# Side-chain swaps in a minibinder for a Scyliorhinus lectin-like protein

Our target was a lectin-like protein from Scyliorhinus: MKSDMEKRIHNNGNHQCPQVDKRLCPEGVVHFGHCFTFVSQKMDWKSAEAHCQNLAPGSHLASIHCKKQHDIILSMIPKVKEKHMTTWIGMHDIKTEGIHVWIDDSPTDFAKWYPGEPNNEGNEDCVQIIDKKTIGWNDESCRLKYPFICSHKLSCS

Our starting design was an 88-residue minibinder: SIRTLRRILKRFIFALPDEMVEEFMNDFAKKNGLPPSDEPYQALAELKKDPEMARKIFEELISDPKIREYLEKEFGKEEFEEMVREAQ

Predicted starting complex, target first:
């Protein structure tokens, strides 16, 4: 059985700060050294990104890189009539039509597109989480207004 | 344009309750001799790739009084009418 001190540092070698202070994410959820925040105000995608950037240094509309992270983000989204609200995330193809990338420049290494998506029906498409019988991602006009998720990396002490 | 129609059609479909979409698709498939599907959103995504079918789906959707009333309440009457005009 590991000692109490070894238990407190059990996670050495990973890149999570050993003492992430959850007080640095008071209105959000901490996951692997990042603070995720749901913003209920409906904004177009670019305005939502600007809002995220004003919340904290290095903050952007959230990127999603695995199922576990996706599930945590889903848990933050309020439900209306038992369906998660449609919510902007940080993926877009504004720079190059048909090539979806994260606004925070992280790798595009995970996707959960809703069946039939992306359909690339517009010149500027931004990505949202939708909940219609199943949950998945939808590309939509960046000018439409939705709530959104911001994310920023937490500093070690 | 057909791109505008498809964009607005998707917006309308995603605004409706799942049960209403299921009922619409079942009726639409019967009327048009199409195979039944247990996945109405995937069926709609495939069908609207054909421009003629996309227009037919749109016209039947906005002609249904129950669906029209729901969408008018959801978007507001003025905004709904503007989207219909844009799609035509």
């Amino acid at each position: 059985m590991k000692s109490d001190m070894e238990k407190r540092i059990h996670n050495n070698g990973n890149h999570q700060c050993p003492q992430v202070d959850k007080r640095l994410c008071p209105e959000g959820v901490v996951h692997f050294g990042h603070c995720f925040t749901f913003v209920s105000q409906k904004m177009d995608w670019k305005s939502a990104e600007a809002h995220c950037q004003n919340l904290a240094p290095g903050s952007h509309l959230a990127s999603i890189h695995c199922k576990k992270q996706h599930d945590i983000i889903l848990s933050m989204i309020p439900k209306v009539k038992e369906k998660h609200m449609t919510t902007w995330i940080g993926m877009h193809d504004i720079k190059t039509e048909g090539i979806h990338v994260w606004i925070d420049d992280s790798p595009t290494d995970f996707a959960k597109w809703y069946p039939g998506e992306p359909n690339n029906e517009g010149n500027e498409d931004c990505v949202q989480i939708i909940d219609k019988k199943t949950i998945g991602w939808n590309d939509e006009s960046c000018r439409l207004k939705y709530p959104f998720i911001c994310s920023h990396k937490l500093s070690c002490s | 344009s057909i791109r505008t129609l498809r964009r607005i059609l998707k917006r309308f479909i995603f605004a409706l309750p799942d049960e209403m979409v299921e009922e619409f698709m079942n009726d639409f498939a019967k009327k048009n001799g199409l195979p039944p599907s247990d996945e109405p959103y995937q069926a709609l995504a495939e069908l609207k790739k054909d421009p003629e079918m996309a227009r037919k789906i749109f016209e039947e959707l906005i002609s249904d009084p129950k669906i029209r009333e729901y969408l008018e309440k959801e978007f507001g009457k003025e905004e709904f009418e503007e989207m219909v005009r844009e799609a035509q």

Nothing here was measured in an experiment; structures and binding effects alike were predicted by computation.

## Helix 3 and its neighbours at the interface

Let's begin with Y41S. Tyr41, on the binder's third helix, rested against the target's Tyr114, Lys132 and Lys133. Predicted affinity after the swap stood far below that of the starting design, our baseline. The variant could not be placed reliably on the target, but serine was probably too small to cover an aromatic ring and two lysine stems.

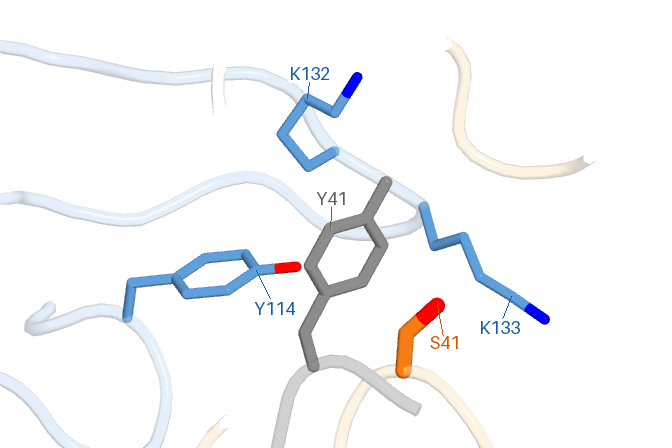
Y41S overlaid on the baseline pose, with the old side chain gray, the new one orange, and target Tyr114, Lys132 and Lys133 blue. Each close-up shows one of several predicted models, with close polar atoms joined by dashes; the text counts only contacts that most of the models share.

Y41W offered those same three target residues a larger ring. This variant was predicted to underperform the baseline, though less severely than serine. Its placement was also uncertain. Tryptophan may have kept some aromatic packing while fitting the space less well.

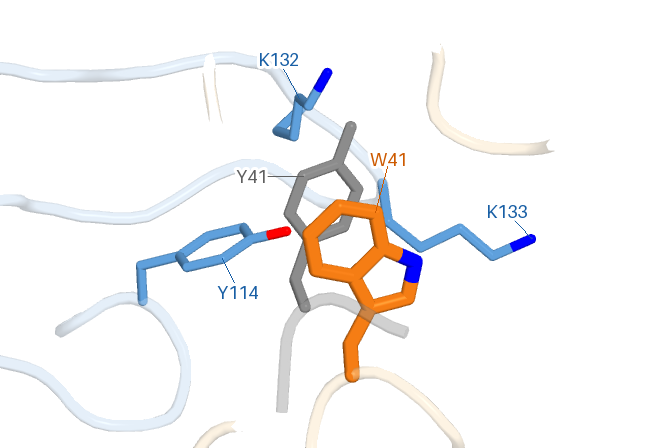
Y41W beside target Tyr114, Lys132 and Lys133.

Next came R7T with Y41E, replacing that tyrosine along with binder Arg7, a helix 1 residue with no lasting target contact. The sequence containing both bound far more loosely in the prediction, with no dependable pose. You might expect glutamate to suit two target lysines, but charge perhaps could not replace the ring, and R7T may have contributed.

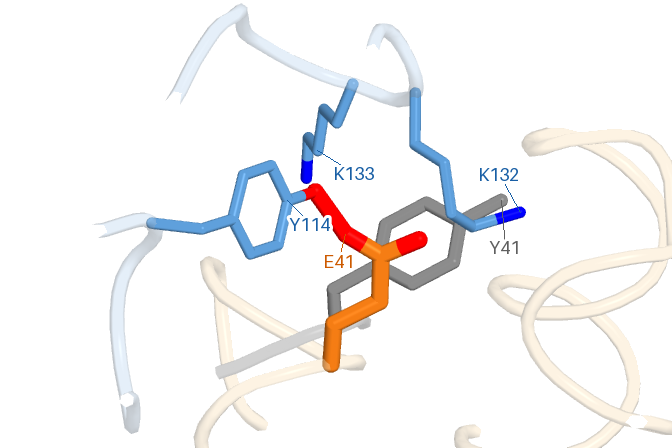
Y41E beside target Tyr114, Lys132 and Lys133.

One turn along helix 3, A45K replaced an alanine that just grazed target Gly116. Per the model, it probably impaired recognition severely. No clear bound arrangement emerged. A long, charged side chain may have lacked room so near the target's loop.

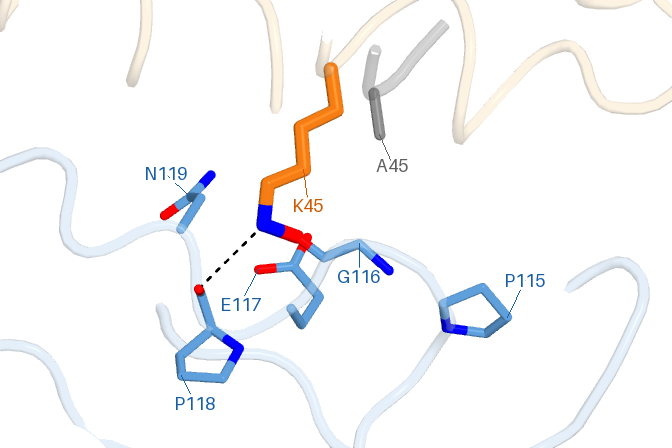
A45K near the target stretch from Pro115 to Asn119.

Y41N and K48Y changed two helix 3 residues together: the tyrosine again, and a lysine that brushed target Asn119. With both applied, contact with the target was expected to weaken greatly. The new contacts could not be trusted. Losing the ring would fit the serine result, although neither swap was tested alone.

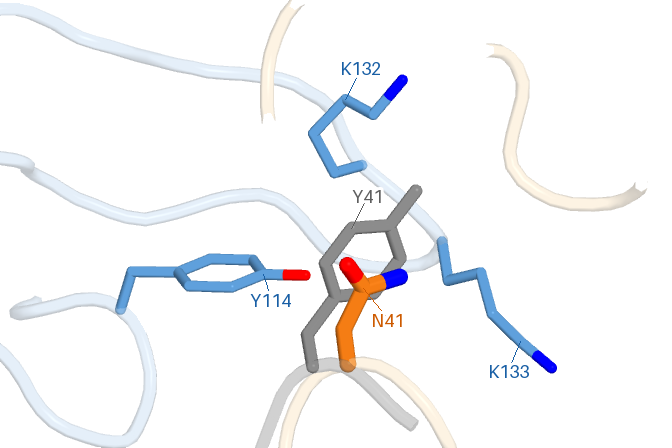
Y41N overlaid on the baseline pose, with target Tyr114, Lys132 and Lys133.

Over on helix 1, R7N came with R11L. Binder Arg7 had no regular partner, while Arg11 lay against target Leu144. Computed affinity after this pair fell far below the baseline's, and the pose was unresolved. Leucine beside leucine sounds reasonable, but the arginines' reach or charge may have mattered near the target's acidic residues.

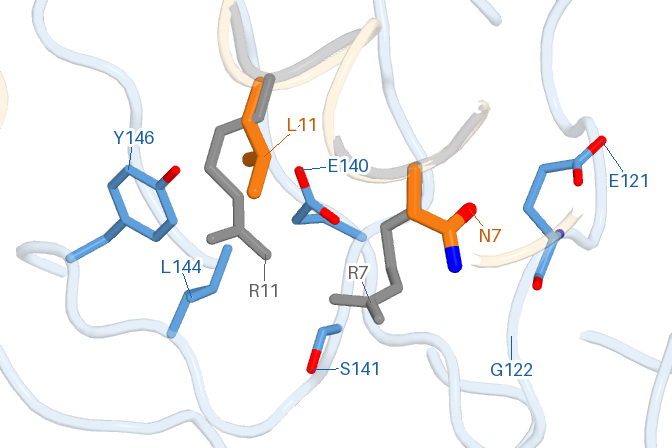
R7N and R11L overlaid on the baseline pose, with target residues including Glu121, Glu140 and Leu144.

P17L and D18E sat where a binder loop entered helix 2. Pro17 skimmed target Lys132. Asp18 formed salt bridges with target Lys83 and Lys132, nestled against Lys132 and Lys133, and hydrogen-bonded to the latter's backbone. The pair was predicted to underperform the baseline by a wide margin, with no reliable placement. Glutamate's extra carbon could have misaligned that network, or losing proline could have loosened the loop.

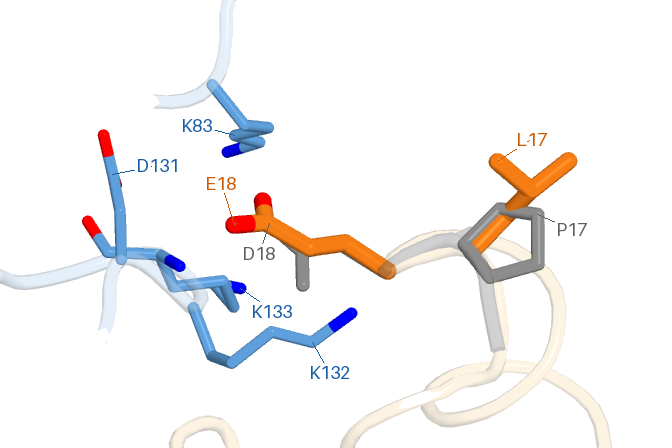
P17L and D18E overlaid on the baseline pose, with target Lys83, Asp131, Lys132 and Lys133.

Now consider R3H with Y41F. Binder Arg3, on helix 1, lightly touched target Glu121 and Asn123, and Tyr41 still lay against Tyr114 and the two lysines. This sequence was modelled to bind far more loosely, and its position was uncertain. Since phenylalanine kept the ring, the tyrosine hydroxyl may have mattered, but losing Arg3 could equally have been responsible.

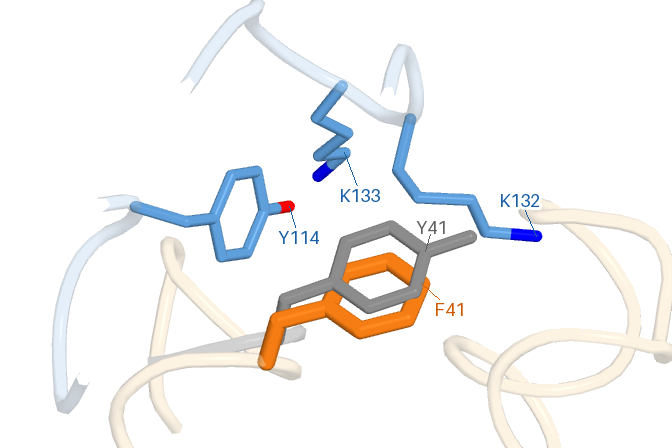
Y41F beside target Tyr114, Lys132 and Lys133.

## Helices 1 and 2 and the body of the binder

M25F changed a helix 2 methionine that had no sustained contact with the target. Per the model, the swap probably enhanced recognition, and this variant became the baseline. Phe25 made no lasting contact either, but binder Arg11 gained a salt bridge to target Glu140. The ring may have adjusted the binder's own packing and so acted indirectly.

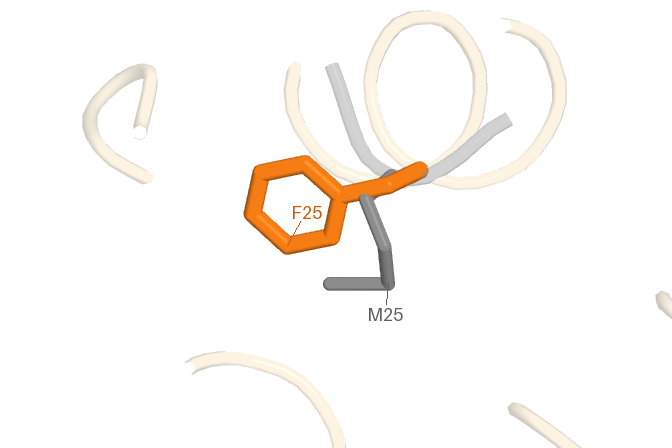
M25F, with no target residue close enough to draw.

On that background came R6Q and K10L, both in helix 1. Binder Arg6 leaned on target Glu121. Binder Lys10 formed salt bridges with target Glu117 and Asp139, and hydrogen bonds with Asn119, Asn138 and the Asp139 backbone. With these swaps applied, contact was expected to weaken sharply. No trustworthy pose remained. Leucine could supply none of those polar bonds, a likely cause, though R6Q's share was unknown.

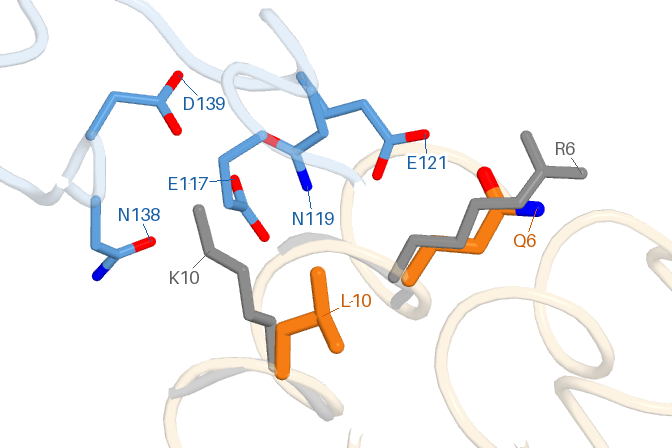
R6Q and K10L overlaid on the baseline pose, with target Glu117, Asn119, Glu121, Asn138 and Asp139.

Another variant combined R3K and D18P. In this baseline, binder Arg3 paired with target Glu97 and hydrogen-bonded to the Asn120 backbone, while binder Asp18 engaged target Lys83, Lys132 and Lys133. Predicted affinity stood far below the baseline's, without a settled pose. Proline removed a charge and constrained the backbone, and lysine offered fewer hydrogen bonds than arginine; either could have hurt.

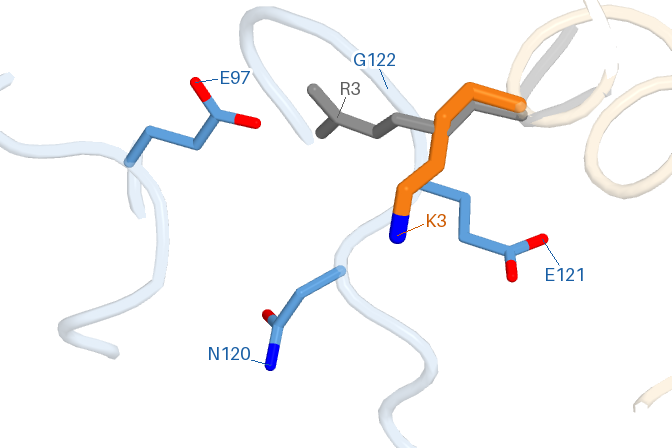
R3K overlaid on the baseline pose, with target Glu97, Asn120, Glu121 and Gly122.

F14M replaced a helix 1 ring seated against target Tyr114, Ile130 and Asn138, at a position whose backbone hydrogen-bonded to Lys132. The variant was predicted to fall far short of the baseline and could not be positioned with confidence. Methionine, though hydrophobic, presumably lacked the flat, rigid face this patch favored.

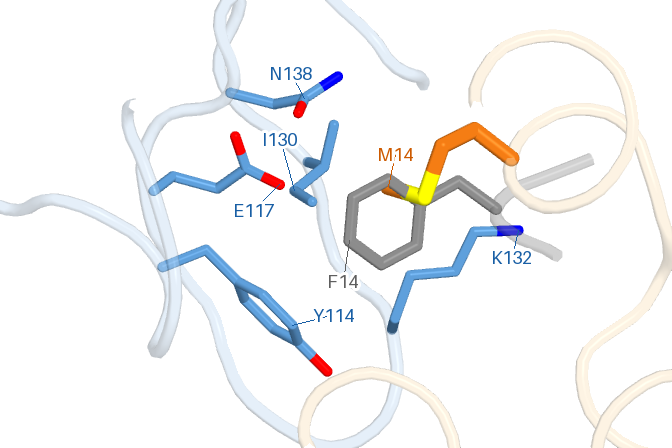
F14M among target Tyr114, Glu117, Ile130, Lys132 and Asn138.

M53K took us to helix 4, where the methionine had no regular target partner. The sequence containing it bound more tightly in the prediction, so M53K joined M25F in the baseline. Lys53 had no regular partner either, and the contacts did not explain the gain.

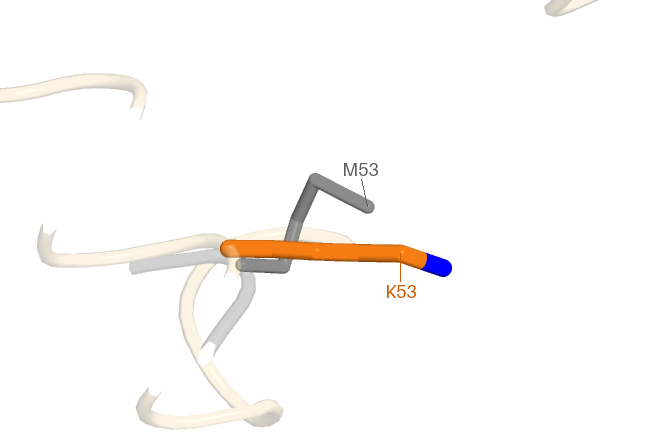
M53K, with no target residue near enough to draw.

F14N returned to the binder ring lying on target Tyr114, Ile130 and Asn138. Per the model, it probably damaged recognition badly. We had no dependable pose to inspect, but a small polar amide likely left that patch uncovered. Together with methionine, it suggested a need for the ring.

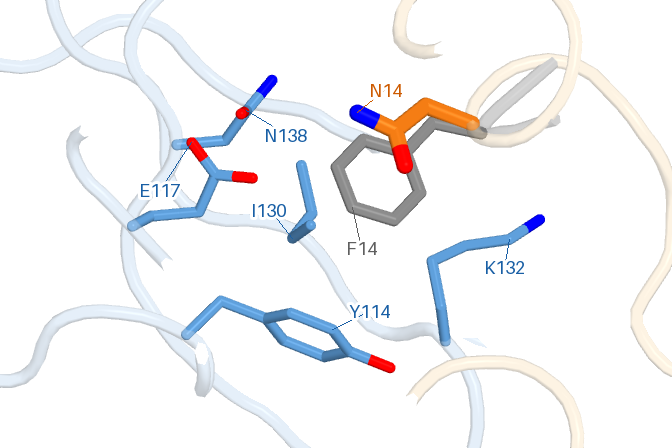
F14N overlaid on the baseline pose, with target Tyr114, Glu117, Ile130, Lys132 and Asn138.

Then came E22D with E59N. Binder Glu22, on helix 2, formed a salt bridge with target Lys133; Glu59, on helix 4, made no persistent contact. With both applied, binding was expected to strengthen, and both entered the baseline. Asp22 kept the bridge, Asn59 found no steady partner, and binder Pro40 stopped resting against Lys133. The shorter acid may have repositioned that lysine, but we could not credit either swap individually.

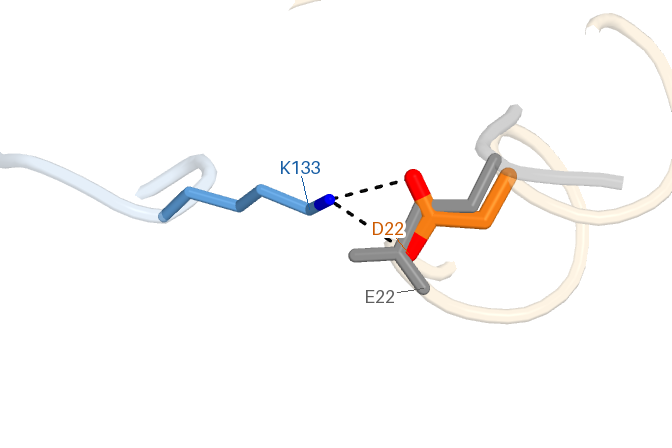
E22D beside target Lys133.

## Around the target's acidic strand

R11D reversed a charge on helix 1. Binder Arg11 lay against target Glu140 and Leu144, forming a salt bridge with the former while close to the like-charged Arg143. Computed affinity after the swap stood far below the baseline's. Asp11 now sat against Glu140, probably turning attraction into repulsion. New packing by binder Arg7 against target Glu140, and by binder Phe75 and Glu79 against target Leu144, did not compensate.

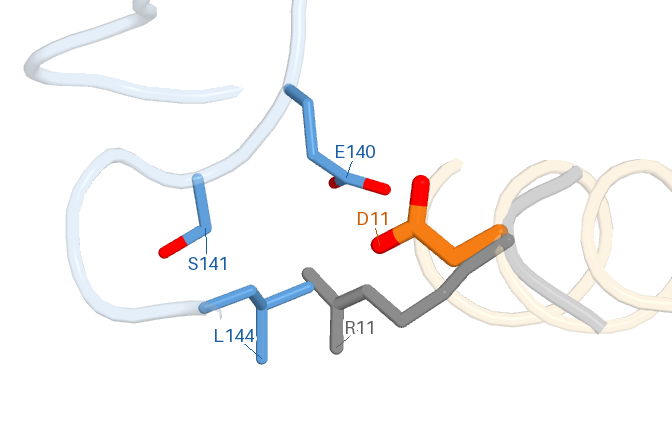
R11D beside target Glu140, Ser141 and Leu144.

On helix 6, M83S replaced a methionine that only brushed target Leu144. It was predicted to roughly match the baseline and was not carried forward. Ser83 grazed target Arg143, and binder Glu79 gained packing against Leu144. The methionine's glancing contact apparently counted for little.

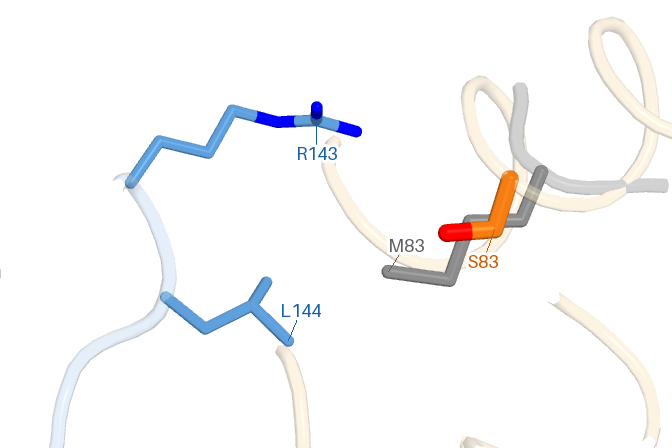
M83S near target Arg143 and Leu144.

K10V changed just the binder lysine that linked target Glu117, Asn119, Asn138 and Asp139. The resulting sequence was modelled to bind far more loosely. Valine scarcely reached Glu117 and Asn119, and the salt bridges and hydrogen bonds were gone. As the leucine variant had suggested, this site seemed to need both length and a positive tip.

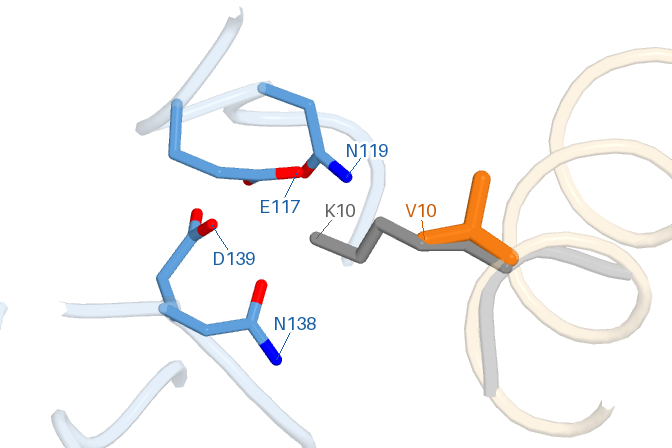
K10V among target Glu117, Asn119, Asn138 and Asp139.

## The whole interface

The best design carried E22D, M25F, M53K and E59N. It was predicted to bind far better than the start, with a confidently modelled interface.

Its sequence was: SIRTLRRILKRFIFALPDEMVDEFFNDFAKKNGLPPSDEPYQALAELKKDPEKARKIFNELISDPKIREYLEKEFGKEEFEEMVREAQ

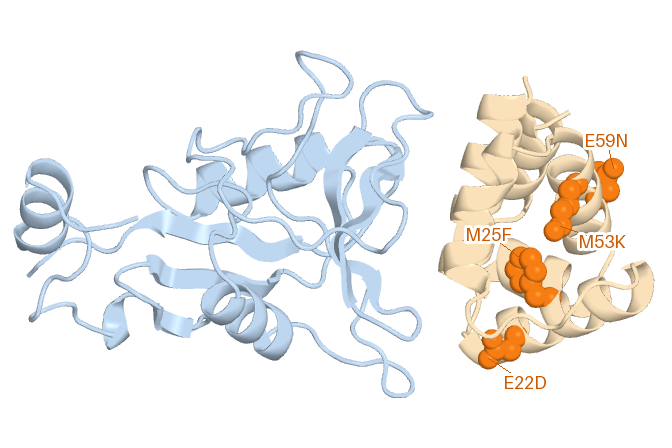
The final complex, with the target pale blue, the binder pale orange, and side chains differing from the start as orange spheres.

So what did this target want? The predictions favored two aromatic binder residues around target Tyr114: Phe14, which also covered Ile130 and Asn138, and Tyr41, alongside Lys132 and Lys133. They favored long, positive side chains on helix 1, especially Lys10 for target Glu117 and Asp139, and Arg11 for Glu140. On helix 2, they favored the short acids Asp18 and Asp22 facing the target's lysines, though that evidence came from paired swaps. At the edges, binder Arg3, Arg6 and Lys48 met target Glu121, and binder Glu79 and Glu86 paired with Arg143.

The predictions argued against replacing either ring, making position 10 hydrophobic, making position 11 acidic, or putting a long, charged residue in place of Ala45. They favored preserving those positions and exploring around them, including away from the contact surface, where Phe25 and Lys53 each improved predicted binding.